Side-chain choices for an antibody Fv against ClpS

How does an antibody cover a surface where carboxylates lie beside methionines and aromatic rings? Nonpolar groups gain from being buried, while charged groups give up water reluctantly and usually need partners in return. This largely helical site on the ATP-dependent Clp protease adaptor ClpS presents both.

Target sequence: MLKRVLATTLPDTDVEALQRALNERLPRYAVILYNDDYHAMDYVVEALVKSVPDLIVEEAVGIMFEAHNTGSAVVIVCLLEQAELYRDRIQSYGLGAGIKKE

Starting Fv: VH: QVQLVQSGAEVKKPGASVKVSCKASGYTPTIYFIEWVRQAPRQGLEWMGEIYLETDYVRLNQKFKDRVTMTRDTSTSTVYMELSSLRSEDTAVYYCARKELGVGMNYWGQGTLVTVSS VL: DIVMTQTPLSLSVTPGQPASISCRSSQSLLVFGGDNYLYWYLHKPGQPPQLLIYEASNRYSGVPDRFSGSGSGTDFTLKISRVEAEDVGVYYCMQQFQTPLTFGGGTKVEIK

All structures and outcomes here are computed predictions, and none has been checked by experiment. Numbering is sequential along each chain and follows no antibody scheme. Binder residues are marked heavy or light; all others belong to the target. Each candidate is made from, and compared with, the best design so far, called the incumbent.

1. Is predicted binding increased, decreased or unchanged by heavy T55E with light F32K? Result: Increased, and this candidate becomes the incumbent. Heavy 55, in CDR-H2, rests against F65 before and after. In CDR-L1, the lysine keeps the old ring's contact with S92 but leaves Y93 to light V31. Light Q96 gains a hydrogen bond to D42, while light F97 loses one to A40. Lysine may suit this acidic target, but neither substitution is tested alone.

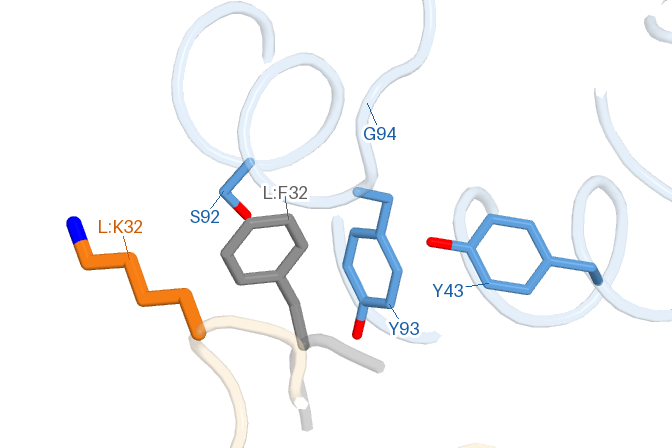
Light F32K near target Y43, S92 and Y93, with the old side chain gray, the new one orange and target residues blue. Dashes in these pictures mark polar contacts in a single prediction; the text goes by what most predictions agree on, which may be fewer bonds.

2. Does the light E55N candidate retain less predicted affinity than the incumbent? Result: No, it holds more, and the substitution is carried forward. The CDR-L2 glutamate sits close to the similarly charged E46, whereas asparagine makes no lasting target contact. The likely benefit is relief of repulsion, which needs no new bond from the substituted residue.

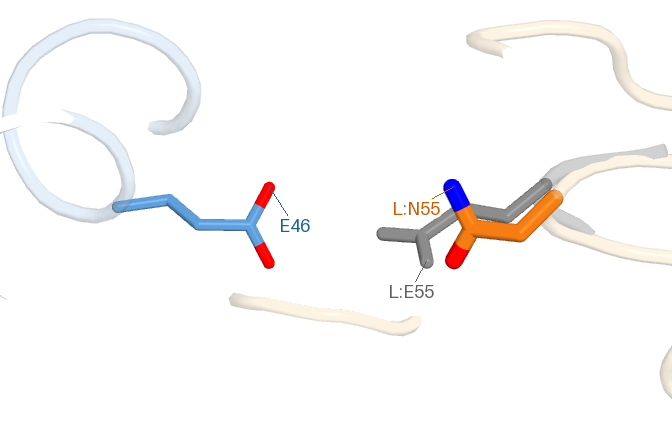
Light E55N and target E46.

3. Is light Q98A a neutral change for modelled binding? Result: Yes, neutral, so the incumbent stays. The CDR-L3 glutamine only grazes Y38 and H39, and alanine settles against Y38. Elsewhere, heavy F33 and heavy Y52 reach F65, while heavy E50 loses its hydrogen bond to the M41 backbone. The glutamine's amide appears dispensable.

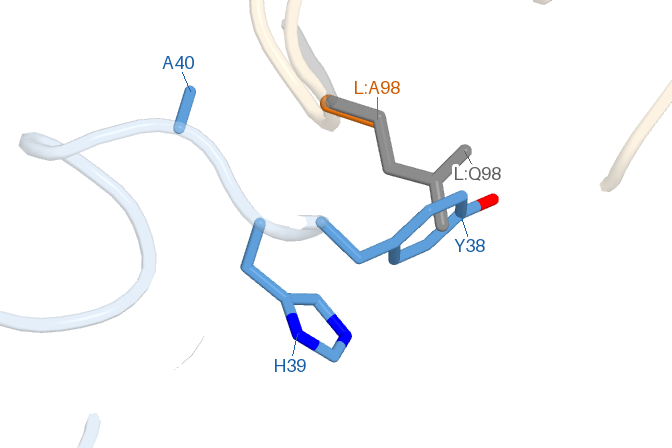
Light Q98A by target Y38, H39 and A40, with the old binder laid onto the new pose.

4. What would you anticipate from heavy R59N, heavy L101Y and light Q96N together? Result: Essentially no change in predicted binding, and none is kept. Heavy 59 trades hydrogen bonds to the D36 and H39 backbone for contact with H68. Heavy 101, in CDR-H3, still meets D42, V45 and V57. Light 96 touches D42 but no longer hydrogen-bonds to it. The pose shifts, so gains may be masking losses.

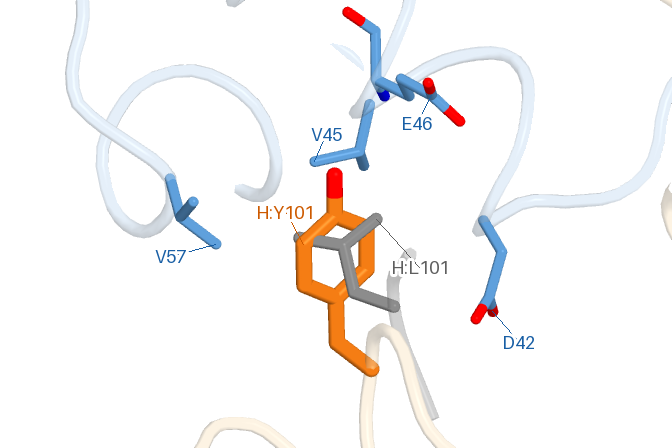
Heavy L101Y among target D42, V45, E46 and V57.

5. Will heavy F33L, heavy Y57V and light F97Y let the binder engage more strongly? Result: No, far less strongly in the model, so the incumbent stands. Heavy 33, in CDR-H1, goes from lying against M41 and D42 to skimming M41. Heavy 57 keeps M41, F65 and H68 but loses M64. Light Y97 gains a backbone hydrogen bond with A40. Removing the heavy-chain rings plausibly leaves the nonpolar patch poorly covered, though their separate costs are unknown.

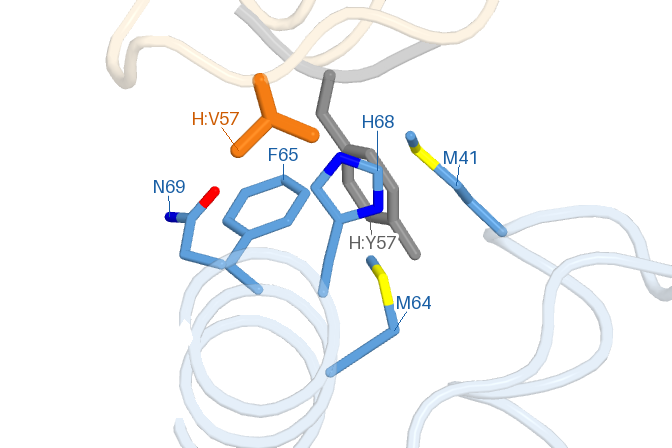
Heavy Y57V facing target M41, M64, F65 and H68.

6. Does light L101F make this Fv a better binder? Result: No, it is predicted to be a much worse one and is set aside. This CDR-L3 leucine hardly reaches A40. Phenylalanine presses against it and the pose shifts, parting heavy I31 from V57 and heavy F33 from D42. The ring may be too bulky to fit without moving the partners.

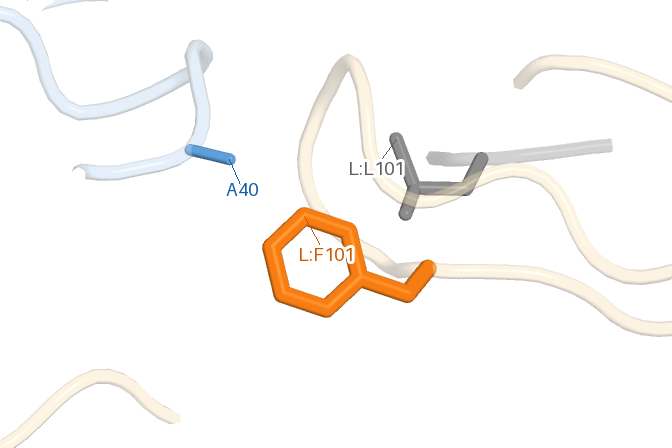
Light L101F beside target A40.

7. How would you classify the effect of heavy E50V with light Q98H on binding? Result: Decreased, by prediction, and neither is kept. The CDR-H2 glutamate touches A40 and M41 and hydrogen-bonds to the M41 backbone; valine retains only nonpolar contact with M41. Light H98 lies against Y38 and H39. Removing a negative charge near D42 is evidently not enough. Candidate 3 loses the same hydrogen bond harmlessly, so the contacts leave the cause unclear.

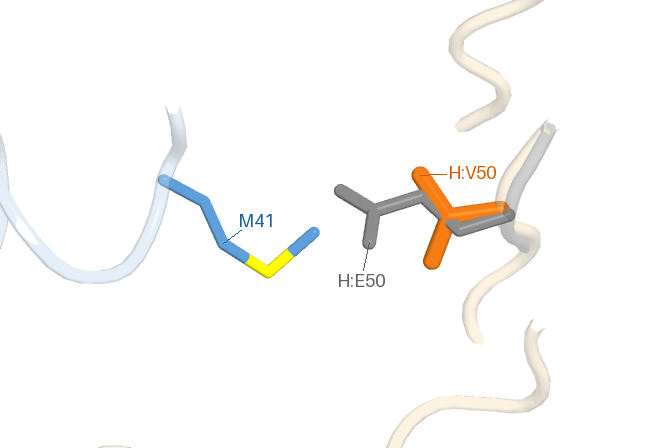
Heavy E50V at target M41, with the old binder overlaid on the new pose.

8. Does a candidate with heavy T30Y, light Q96W and light F97S retain less affinity than the incumbent? Result: Yes, it is expected to retain far less and is dropped. Heavy 30 gains contact with E58. Tryptophan at light 96 covers A40 and D42 without the glutamine's hydrogen bond, and light 97 stays in marginal contact. Crowding a carboxylate while removing its partner could be costly, but that effect is not isolated.

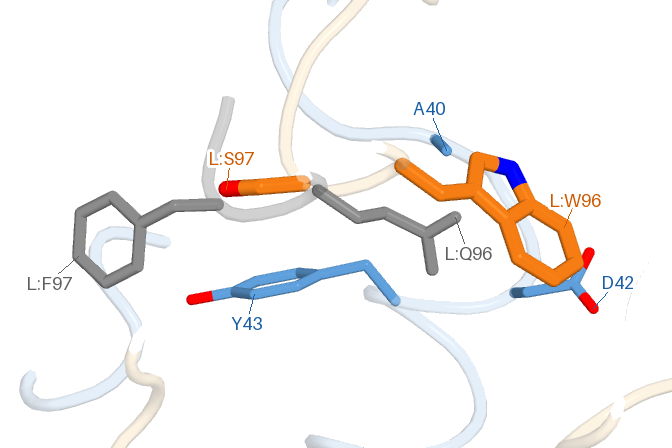
Light Q96W and light F97S near target A40, D42 and Y43.

9. Is heavy Y52W neutral as far as binding goes? Result: No, it is predicted to be detrimental, and tyrosine stays. The CDR-H2 tyrosine lies against M41 and V61, while tryptophan keeps V61 and exchanges M41 for F65. The larger ring may fit less comfortably, although that exchange alone does not explain the decline.

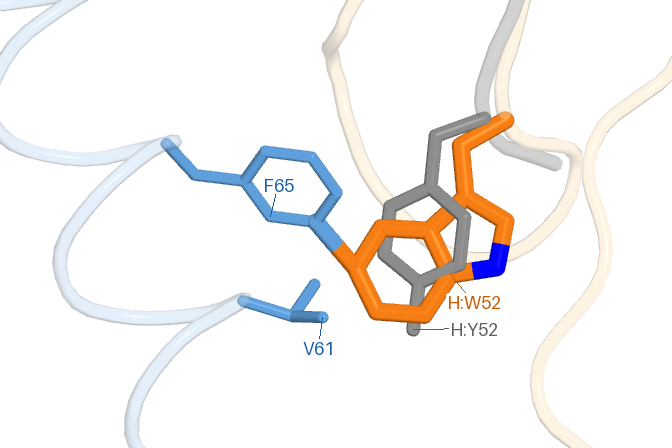
Heavy Y52W by target V61 and F65, with the old binder placed on the new pose.

10. If you tried light D35F, what outcome would you anticipate? Result: A large decline in computed binding, leaving the incumbent in place. The CDR-L1 aspartate forms a salt bridge with K50, although it also lies near the negative E46. Phenylalanine removes both interactions and sets its ring against E46. A charged patch probably pays heavily for being covered by a group that cannot hydrogen-bond.

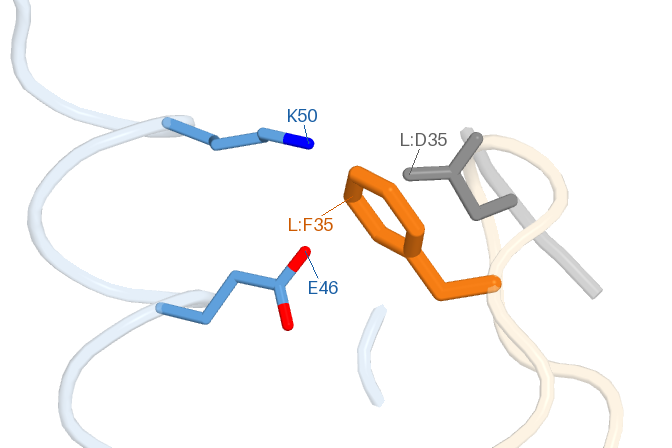
Light D35F with target E46 and K50.

11. Will light V31L with light K32P let the binder engage more strongly? Result: No, the predicted hold is far weaker, and the pair is rejected. Leucine keeps Y43 but moves from Y93 to E46. Proline meets Y93, where the lysine only brushed S92. Proline restricts the backbone and lacks an amide hydrogen, so it may distort CDR-L1, though this candidate cannot separate the substitutions.

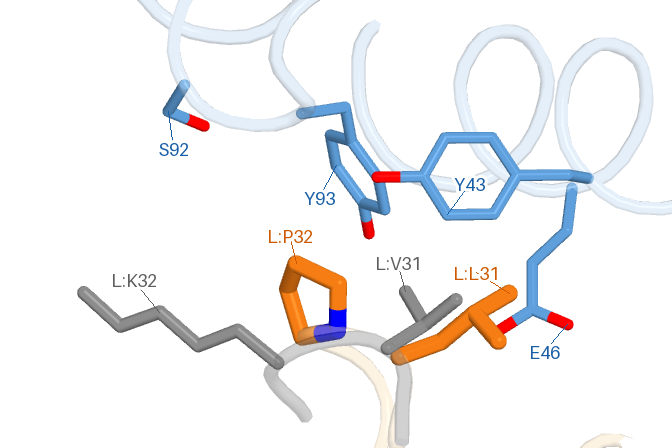
Light V31L and light K32P near target Y43, E46, S92 and Y93, with the old binder overlaid on the new pose.

12. Do light V31L, light D35T and light Q98A make a better binder? Result: Yes, by prediction they do, and all pass into the new incumbent. Leucine keeps the valine's contacts with Y43 and Y93 and adds E46, A47 and K50. Threonine gives up the K50 salt bridge but replaces repulsion from E46 with backbone and side-chain hydrogen bonds. Since light Q98A is neutral alone, the CDR-L1 pair probably supplies the gain. Leucine's presence here also points to proline as the trouble in candidate 11.

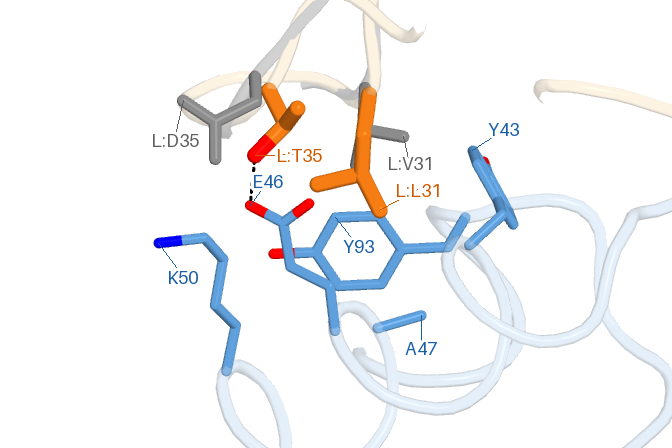
Light V31L and light D35T among target Y43, E46, A47, K50 and Y93, with the old binder laid onto the new pose.

13. Is binding increased, decreased or unchanged by heavy E50F, light G34Y and light T35H? Result: Decreased in the model, so none is adopted. Heavy F50 firms up contact with M41, light Y34 leans on E46 and K50, and light H35 keeps a side-chain hydrogen bond to E46 but loses the backbone one. Heavy-chain backbone bonds to N69, H68 and D42 also disappear. The added bulk may unseat these polar contacts.

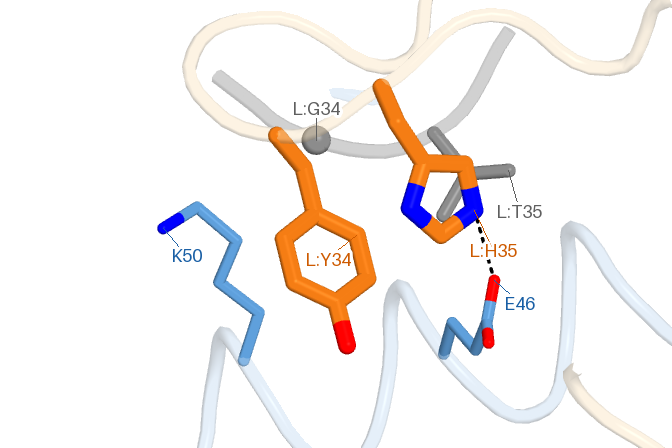
Light G34Y and light T35H beside target E46 and K50.

14. Does heavy K99W with light T35Y leave less affinity than the incumbent has? Result: Yes, far less is predicted, and the incumbent remains. The CDR-H3 lysine forms a salt bridge with D42. Tryptophan touches M41 and hydrogen-bonds to D42 but offers no countercharge. Light Y35 loses the threonine's hydrogen bonds and scarcely meets E46. Both acids face large rings in place of their former partners, and either change could be responsible.

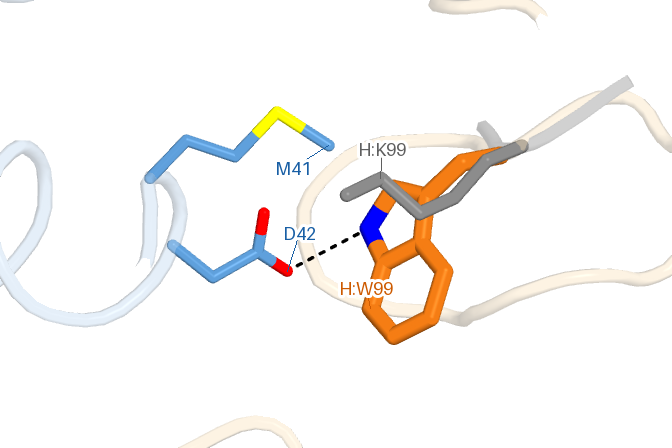
Heavy K99W next to target M41 and D42.

15. Is the combination of heavy V58S, light Q27E and light T35K neutral for binding? Result: Yes, it is modelled as neutral and is not carried forward. Heavy 58 still bonds to H68 through its backbone, and light 27 still hydrogen-bonds to Y38. Light K35 keeps the backbone bond to E46 and lies along that residue. Bonds made by the backbone can survive a change of side chain, which may explain the tolerance.

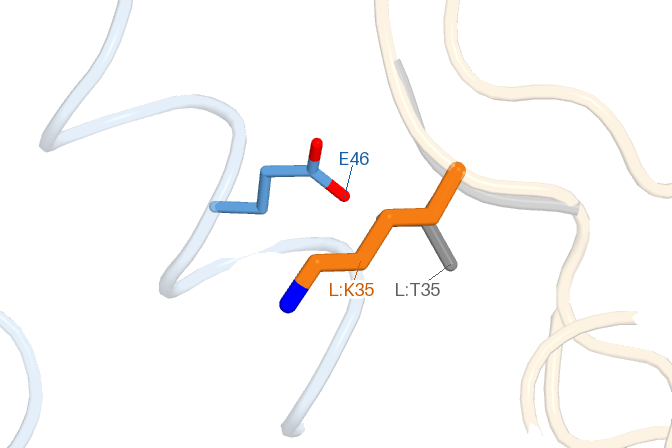
Light T35K alongside target E46.

16. What would you anticipate from light T35R alone? Result: Essentially no change in expected binding, so threonine stays. Arginine replaces the hydrogen bonds to E46 with a salt bridge, while heavy G102 loses its backbone bond to D42. The new charge pair seems only to repay what is lost.

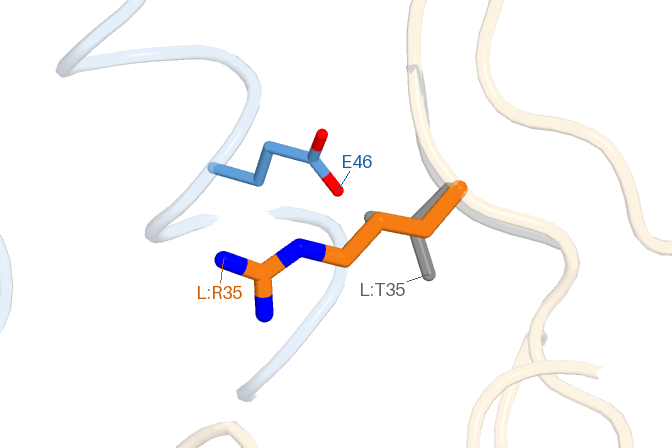
Light T35R and target E46.

17. Will heavy L101R with light T99V let the binder engage more strongly? Result: No, about as strongly by prediction, and neither is kept. Heavy 101 moves from D42 to M41 and V57. In CDR-L3, valine loses the threonine's hydrogen bond to the D37 backbone but preserves backbone pairing with Y38 and contact with A40. The salt bridge from heavy K99 to D42 also goes, suggesting that its loss alone does not explain candidate 14.

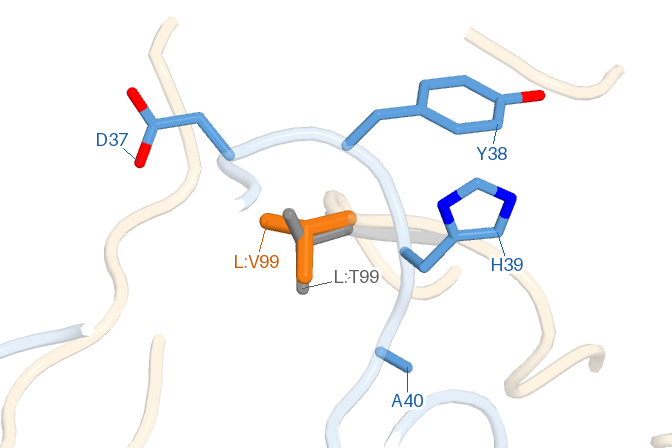
Light T99V by target D37, Y38, H39 and A40.

18. Do heavy V58S and light F97Y make a better binder? Result: No, predicted binding is no different, and the incumbent stands. Heavy 58 keeps its backbone bond to H68. Either ring at light 97 nestles against Y38, H39 and Y43, with the backbone bonded to A40. The added hydroxyl appears to contribute little.

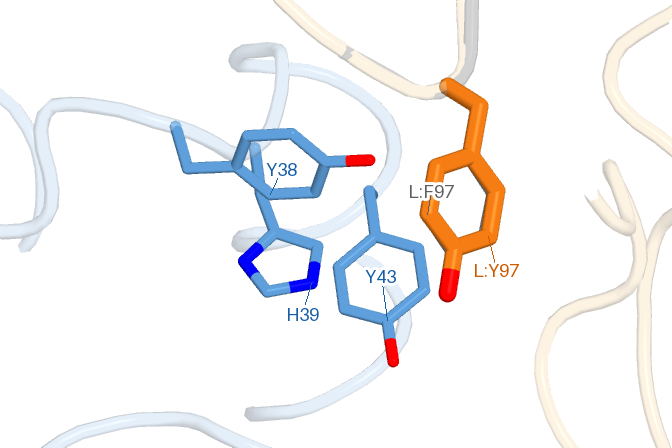
Light F97Y among target Y38, H39 and Y43.

The best design overall is candidate 12, which carries heavy T55E and light V31L, F32K, D35T, E55N and Q98A. It is predicted to bind far better than the start, and its interface is modelled with confidence.

Final Fv: VH: QVQLVQSGAEVKKPGASVKVSCKASGYTPTIYFIEWVRQAPRQGLEWMGEIYLEEDYVRLNQKFKDRVTMTRDTSTSTVYMELSSLRSEDTAVYYCARKELGVGMNYWGQGTLVTVSS VL: DIVMTQTPLSLSVTPGQPASISCRSSQSLLLKGGTNYLYWYLHKPGQPPQLLIYNASNRYSGVPDRFSGSGSGTDFTLKISRVEAEDVGVYYCMQQFATPLTFGGGTKVEIK

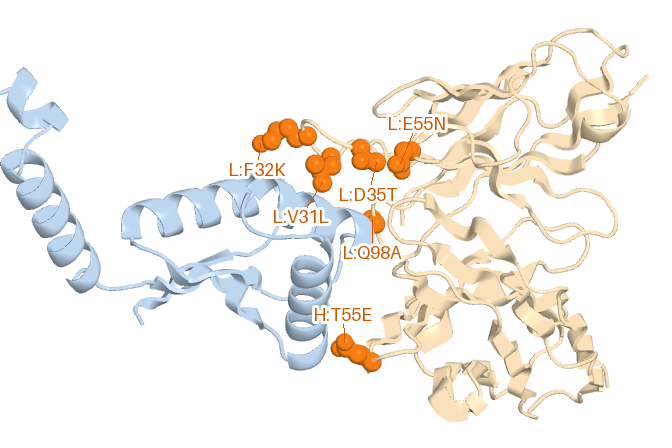
The whole final complex, with the target pale blue, the binder pale orange and side chains that differ from the start as orange spheres.

What does this target want from a binder? Over M41, M64, F65 and H68, the predictions favor the aromatic set of heavy F33, heavy Y52 and heavy Y57. Around Y43 and Y93, they favor leucine at light 31, in company with light K32 and light T35. The loop from D36 to A40 is held largely through its backbone by heavy R59, light F97 and light T99, with some tolerance for substitution.

At the acids, the predictions favor polar partners. D42 is met by heavy K99, light Q96 and the backbone of heavy G102. E46 is met by light Y37 and light T35, where lysine or arginine does about as well as threonine, and nearby light 55 is better as asparagine than as glutamate.

They disfavor a negative charge facing E46, aromatic rings at light 35, and extra bulk at light 101 or heavy 52. On the weaker evidence of combined substitutions, they also argue against proline at light 32, nonpolar replacements for heavy E50, smaller side chains at heavy 33 and heavy 57, and tryptophan beside D42.